# Minibinder variants against a DUF1413 domain-containing protein

Target, a DUF1413 domain-containing protein: MCKKSYCFLLLKRRACGVAFNLAIGKDFTFNDLNLASNVTCSTDVQQDVGRWFAYFVKNTPSVPFVIIGKNSNGNLVYRKTGPNPMRHKSNWKGGNN

Starting binder, 85 residues: MIELNLTKEQAEELKRKLDEFIVELAVEMVRAGEGEEAERIFRRFNAATELVFIVAAQYFGKDYKEEDLTENEEEAEKIIKELMQ

Predicted structure:
């Protein structure tokens, strides 16, 4: 069984943190997230997380990101399109009690 | 490996709920910053993202090559129970 490495999981967590904290309208690549994460991972791990992030954005409709194209190096460019979504609707106070 | 015995309608509903849940977890994880709370939220976030990929592959024909759920299999089952009750 393959397990995800510690470095993969840490970079995944940190890159998401960077992306969700970006200002609305900011354009970015995964490499921008990788550099801002301040995690030292092998190139293979960086590429694996980058592929995961692309799939995450493509397949999770509620994320505040879109893919806007590719830059001159062929890398996907993303845009932060709006505020971070609130957790579930505030009028529903979780009447579990 | 988690086996899902869902109808197509149940899989669609689970996928919808998972998509919202994943983004909520990501936002909560970011707000929690660093520490044990953020780590717990991340484990749920990671399990949920892996689970949505499995649902997409098994029920919607998406080409995602994830070999297995990680060590988060127990968390994934809790998430399914929470979302599909």

The site combined target helices with neighbouring loops. Binder helix 1 ran past target Phe20, Phe56, the stretch from Asn59 to Val63, and the loop around Asn84 and Pro85. Binder helix 2 faced target Leu9, Lys12, Arg13 and Cys16, along with the target's aromatic Trp52, Tyr55 and Phe56.

All structures and binding outcomes here were computed predictions, and none was measured in an experiment. Each design made replacements in the best binder so far, the incumbent, and was compared with it.

## The Lys12 and Arg13 surface and the Asn59 edge

Design 1 carried p.Asn46Lys in helix 2, where the asparagine had hydrogen-bonded to target Lys12. The replacement was expected to hurt binding greatly. No reliable pose emerged, possibly because a longer, positively charged side chain was a poor neighbour for the target's lysine.

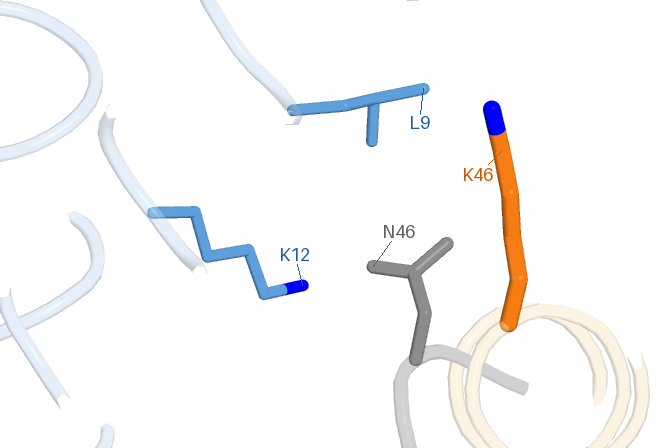
Binder p.Asn46Lys laid onto the incumbent's pose, with the old side chain gray, the new one orange, and target Leu9 and Lys12 blue. The close-ups each come from a single predicted structure, whose polar contacts are dashed; the discussion ignores those that don't recur across predictions.

Design 2 combined p.Glu24Leu, p.Glu39Tyr and p.Phe42Asp. In helix 1, Glu24 had grazed target Arg87 and His88. In helix 2, Glu39 had formed a salt bridge with target Arg13, and Phe42 had rested against target Leu9, Lys12 and Arg13. A large loss was predicted. The binder could not be placed with confidence, and no single replacement could be blamed.

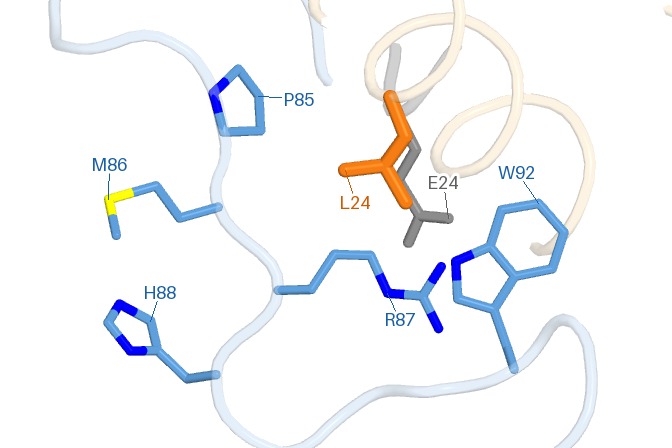
Binder p.Glu24Leu near target Pro85, Met86, Arg87 and His88.

Design 3 joined p.Lys15Thr and p.Ala26Phe in helix 1 with p.Phe42Gln. Binder Lys15 had hydrogen-bonded to the backbone of target Asn59, Ala26 had met target Phe20, and Phe42 had covered target Leu9, Lys12 and Arg13. Together they were expected to hurt badly. The pose was uncertain, leaving both crowding and lost contacts as possible causes.

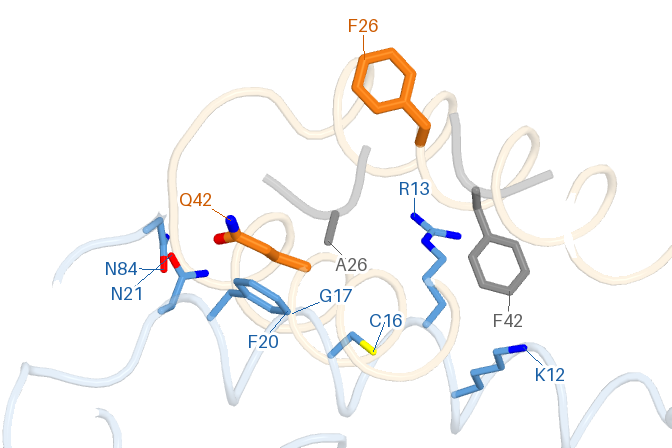
Binder p.Ala26Phe and p.Phe42Gln overlaid on the incumbent's pose, near target Lys12, Arg13 and Phe20.

In design 4, p.Lys15Val alone replaced the lysine that reached the backbone of target Asn59. Predicted binding fell sharply, and no dependable pose remained. Valine cannot donate a side-chain hydrogen bond and suits helices less well, so either property may have mattered.

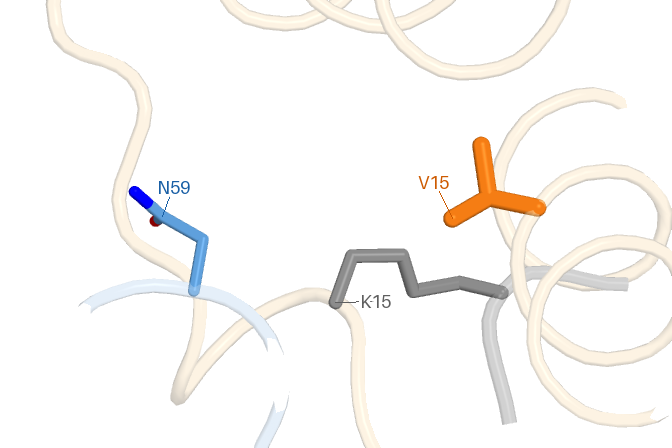
Binder p.Lys15Val laid onto the incumbent's pose beside target Asn59.

Design 5 isolated p.Phe42Gln, replacing the ring that lay on target Leu9, Lys12 and Arg13. This was expected to hurt severely. With no trustworthy complex to inspect, the likely explanation was that a polar amide covered the leucine and the basic residues' hydrocarbon stems poorly.

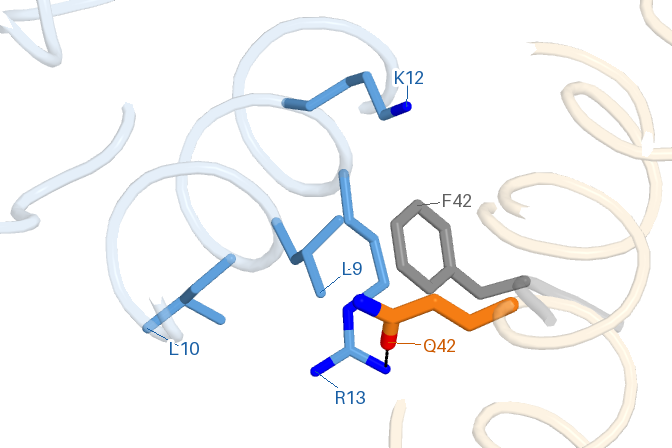
Binder p.Phe42Gln with target Leu9, Leu10, Lys12 and Arg13.

## The target helix from Leu9 to Asn21

Design 6 placed p.Val30Asp late in helix 1, where valine had lightly touched target Cys16, Gly17, Phe20 and Asn21. The expected harm was large, and the binding arrangement was unresolved. A carboxylate there may have had to shed water without gaining a charged partner.

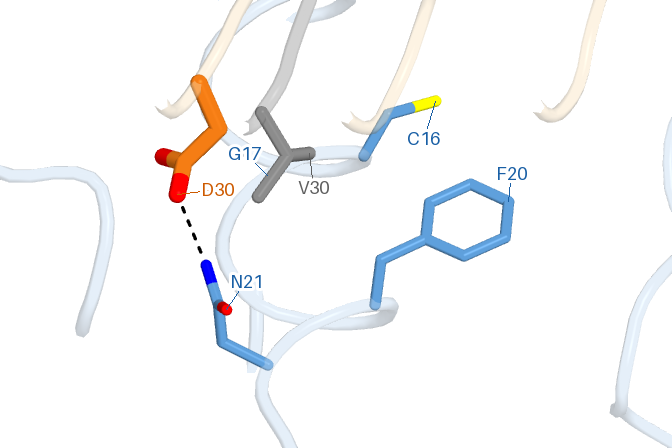
Binder p.Val30Asp facing target Cys16, Gly17, Phe20 and Asn21.

With p.Phe42Leu, design 7 changed the binder residue covering target Leu9, Lys12 and Arg13. It was expected to hurt greatly and yielded no convincing pose. Hydrophobic character alone was apparently insufficient, which suggested a need for phenylalanine's size and flat shape.

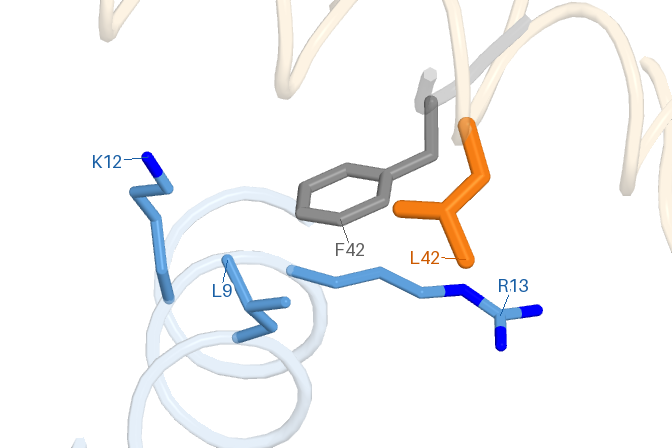
Binder p.Phe42Leu beside target Leu9, Lys12 and Arg13.

Design 8 introduced p.Met29Phe in helix 1, where methionine had only brushed target Arg13 and Cys16. Predicted binding was about the same, so the starting binder remained the incumbent. The ring settled against both residues, while binder Ile22 and Thr49 gained packing with target Thr60 and Phe56, respectively. Losses may have offset this: binder Glu39 gave up its salt bridge to target Arg13, and Thr49 its hydrogen bond to target Lys12.

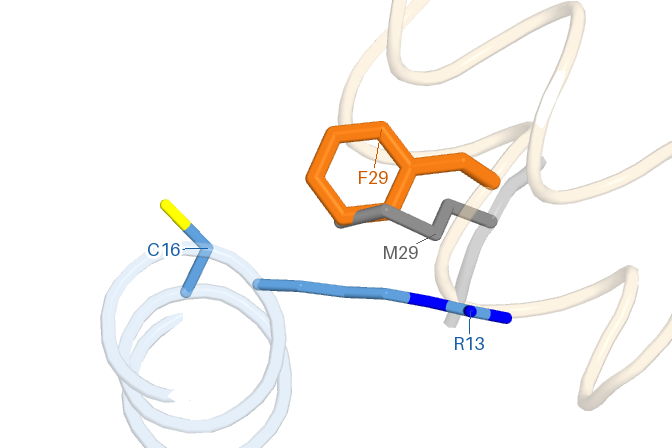
Binder p.Met29Phe with target Arg13 and Cys16.

## The Ser62 and Pro85 loops and the helix 2 face

Design 9 made the helix 1 replacements p.Lys15Tyr, p.Glu20Leu and p.Glu28Gln. The lysine had bonded to the backbone of target Asn59, while the glutamates had skimmed target Ser62 and Arg87, respectively. The set was expected to hurt heavily, and its pose was unreliable. Losing binder Lys15 was a plausible cause given design 4, though it was not isolated here.

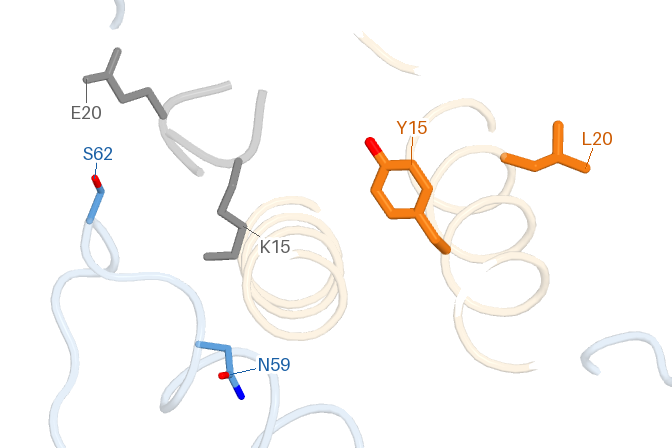
Binder p.Glu20Leu and p.Lys15Tyr overlaid on the incumbent's pose, with target Asn59 and Ser62.

Design 10 carried p.Val27Thr in helix 1, where valine had sat against target Phe20 and Asn84. The replacement was expected to help, and this design became the incumbent. Threonine kept the packing with target Asn84, dropped that with Phe20, and hydrogen-bonded to the backbone of target Pro85. It probably suited the loop by offering a hydroxyl within nearly the same shape as valine.

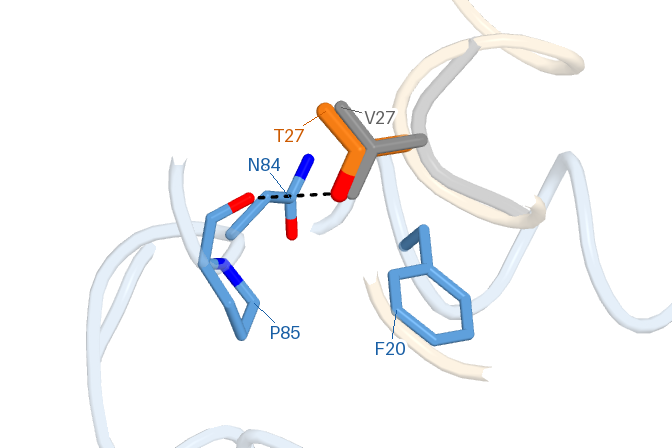
Binder p.Val27Thr among target Phe20, Asn84 and Pro85.

Design 11 added p.Asp19Glu, p.Phe42Tyr and p.Asp68Leu. In the incumbent, helix 1 residue Asp19 had lain against target Thr60 and Pro61 and hydrogen-bonded to target Ser62. Binder Phe42 had covered target Leu9, Lys12 and Arg13, while Asp68, in a binder loop, had no lasting contact. The combination was expected to hurt greatly.

The glutamate retained only target Thr60, the tyrosine only target Arg13, and the leucine found no steady partner. Binder Glu34 also lost a salt bridge to target Arg14. Despite some new packing elsewhere, a poorer fit at binder position 19, 42 or both seemed likely.

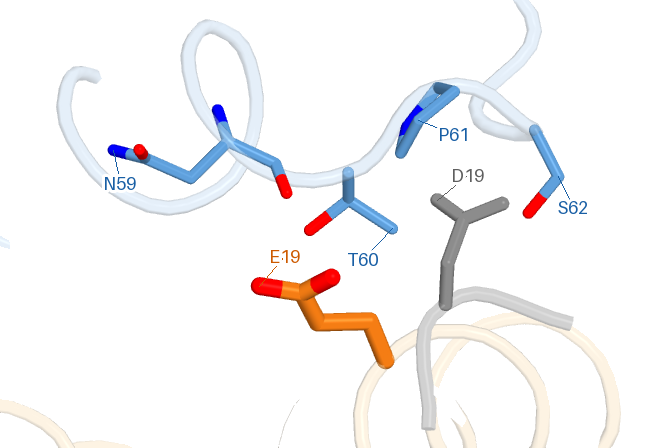
Binder p.Asp19Glu beside target Asn59, Thr60, Pro61 and Ser62.

In design 12, p.Asn46Arg replaced the binder's hydrogen-bonding partner for target Lys12. A steep drop in binding was predicted, with no well-defined pose. As with lysine at this position, extra length and a positive charge probably fitted badly beside target Lys12.

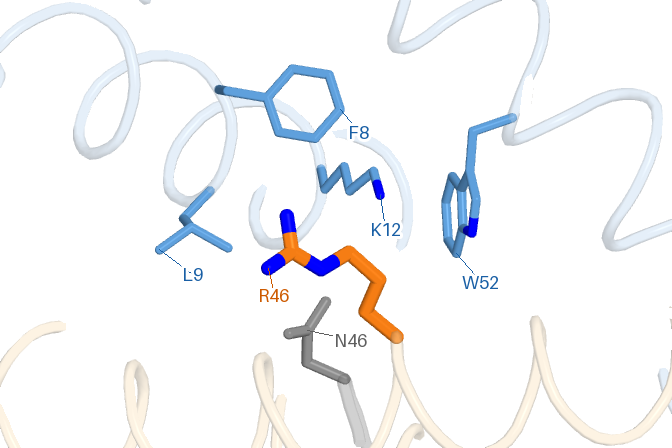
Binder p.Asn46Arg with target Phe8, Leu9, Lys12 and Trp52.

Design 13 made p.Asp19Leu alone, at the aspartate that met target Thr60, Pro61 and Ser62. It was expected to hurt, though less drastically. Leucine leaned on target Asn59 and Thr60, and the binder shifted. It gained packing with target Tyr55 and Phe56 but lost some with target Ser62 and Lys12, along with the salt bridge to target Arg14. The aspartate's hydrogen bond may have helped hold helix 1 in register.

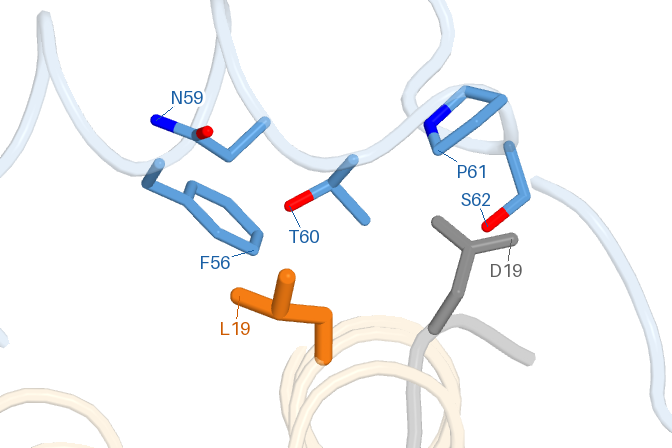
Binder p.Asp19Leu near target Phe56 and Asn59 through Ser62.

Design 14 combined p.Asn46Arg, p.Phe53Asp and p.Leu69Phe. In helix 2, Asn46 had bonded to target Lys12 and Phe53 had pressed against target Tyr55, while binder loop residue Leu69 had no stable contact. The expected harm was severe, and the pose was undetermined. Because p.Asn46Arg had fared badly alone, little could be inferred about its companions.

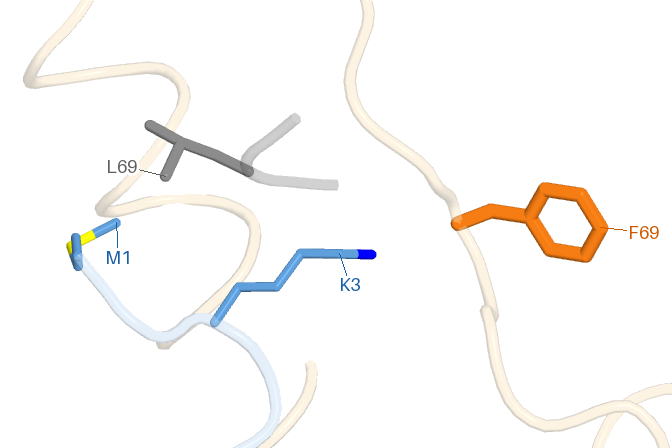
Binder p.Leu69Phe laid onto the incumbent's pose, with target Met1 and Lys3.

## Around Arg13 and Tyr55

Design 15 introduced p.Ala38Gly in helix 2, where alanine had made marginal contact with target Arg13. Predicted binding improved, and the new incumbent carried both Thr27 and Gly38. Glycine's contact was just as marginal, so the contacts did not explain the gain.

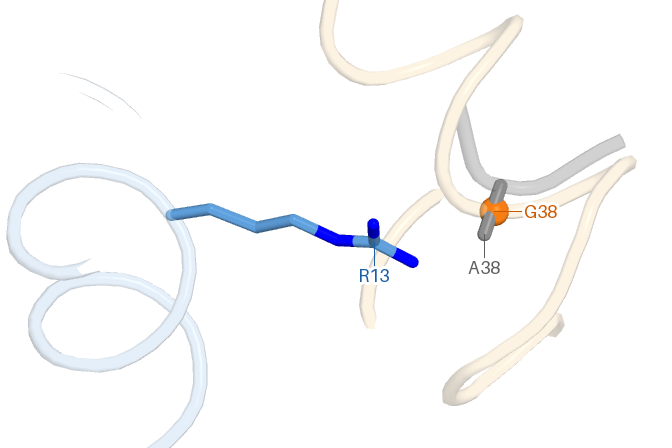
Binder p.Ala38Gly beside target Arg13.

Design 16 changed that glycine, at the fringe of target Arg13, through p.Gly38Asp. This was expected to hurt greatly. Despite its complementary charge, aspartate made no persistent target contact. Binder Lys15 and Asp19 gained contacts with target Asn59 and Thr60, but the backbone of binder Gly33 lost its hydrogen bond to target Arg13. The preference for glycine, then alanine, then aspartate suggested that the arginine needed room to reach the binder loop.

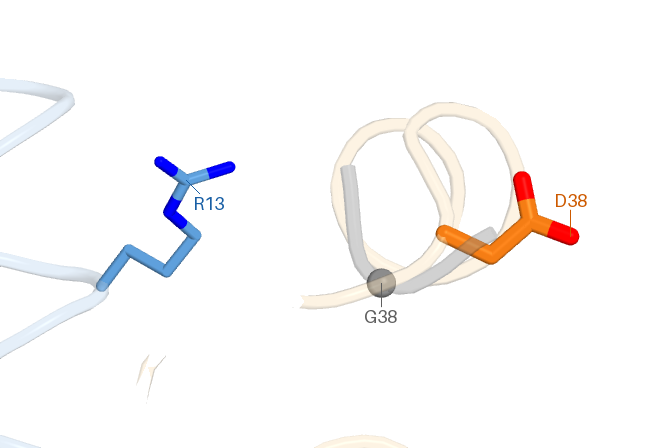
Binder p.Gly38Asp beside target Arg13.

Design 17 brought together p.Glu24Asp, p.Asn46Phe and p.Asp68Val. In this incumbent, Glu24 had packed and formed a salt bridge with target Arg87, Asn46 had bonded to target Lys12, and Asp68 had touched target Lys4. The trio was expected to hurt badly and gave no credible pose. Lost polar contacts or bulk at binder position 46 could have contributed.

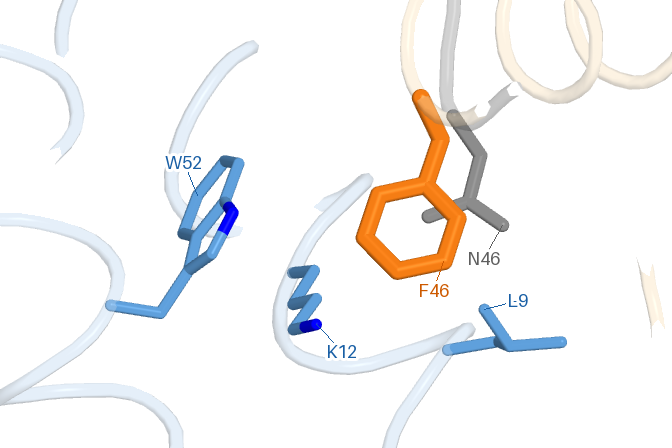
Binder p.Asn46Phe with target Leu9, Lys12 and Trp52.

Design 18 applied p.Phe42Gln to the updated incumbent, whose ring still lay across target Leu9, Lys12 and Arg13. A large loss was again predicted, without a reliable pose. Binder Thr27 and Gly38 apparently could not compensate for the missing ring.

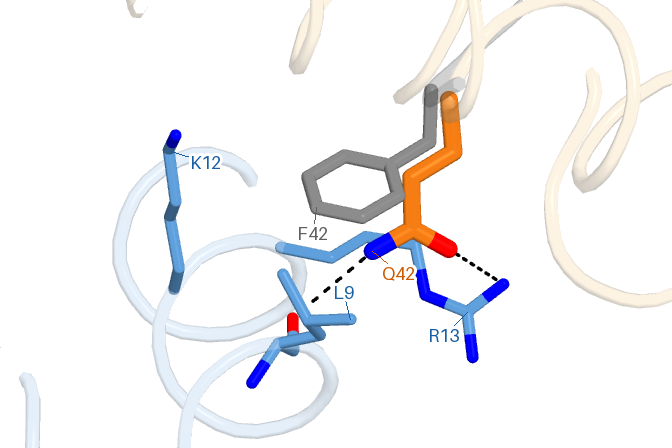
Binder p.Phe42Gln facing target Leu9, Lys12 and Arg13.

Design 19 combined p.Glu20Arg and p.Ala26Gly in helix 1 with p.Ala56Asn in helix 2. Binder Ala26 had rested on target Phe20, while Glu20 and Ala56 had no consistent contact. The set was expected to help, and all three replacements were kept.

Binder Asn56 hydrogen-bonded to target Tyr55 and Asn59, Gly26 only grazed target Phe20, and Arg20 found no steady partner. Binder Asp19 gained packing with target Thr60 and hydrogen bonds to target Ser62, while binder Thr49 lost its bond to target Lys12. The new polar contacts offered a plausible explanation, but no design separated the replacements.

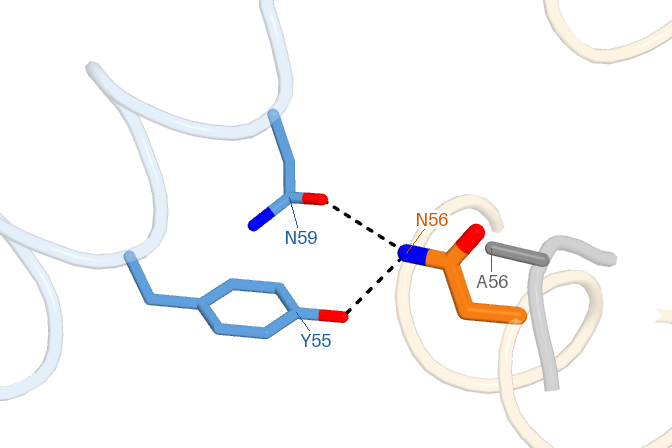
Binder p.Ala56Asn with target Tyr55 and Asn59.

## The whole interface

Design 19 was the best overall, with a confidently modelled interface and far better predicted binding than the start. It carried p.Glu20Arg, p.Ala26Gly, p.Val27Thr, p.Ala38Gly and p.Ala56Asn.

Final binder: MIELNLTKEQAEELKRKLDRFIVELGTEMVRAGEGEEGERIFRRFNAATELVFIVNAQYFGKDYKEEDLTENEEEAEKIIKELMQ

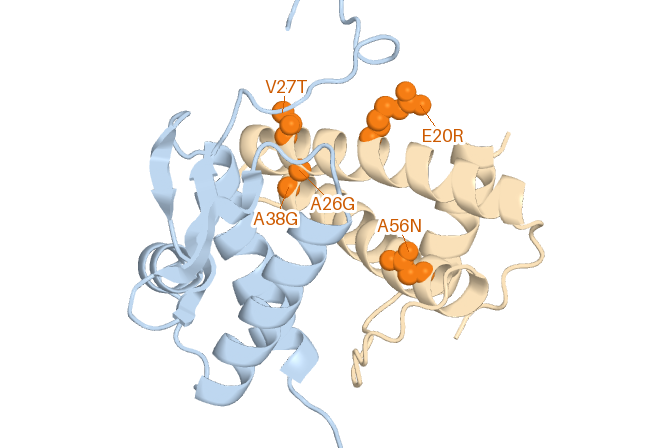
The final complex, with the target pale blue, the binder pale orange, and side chains that differ from the start as orange spheres.

The predictions favored a hydrophobic centre with phenylalanine at binder position 42, lying over target Leu9, Lys12 and Arg13. Binder Ile22, Phe45, Thr49 and Phe53 covered the target's Trp52, Tyr55 and Phe56 patch, although none was varied alone. At binder position 30, valine was preferred to aspartate against target Gly17 and Phe20.

Around that centre, the predictions favored short polar binder side chains: Asn46 for target Lys12, Asp19 for target Ser62, and Thr27 for the backbone of target Pro85. Binder Asn56 fitted the same pattern, with support only from a combined design. Glycine was preferred at binder position 38, and lysine over valine at 15, even though the lysine's hydrogen bond was absent from the final model.

The clearest changes to avoid in the binder, on these predictions, were removing the ring at 42, placing a long positive side chain at 46, putting aspartate at 30 or 38, and trading Asp19 for leucine.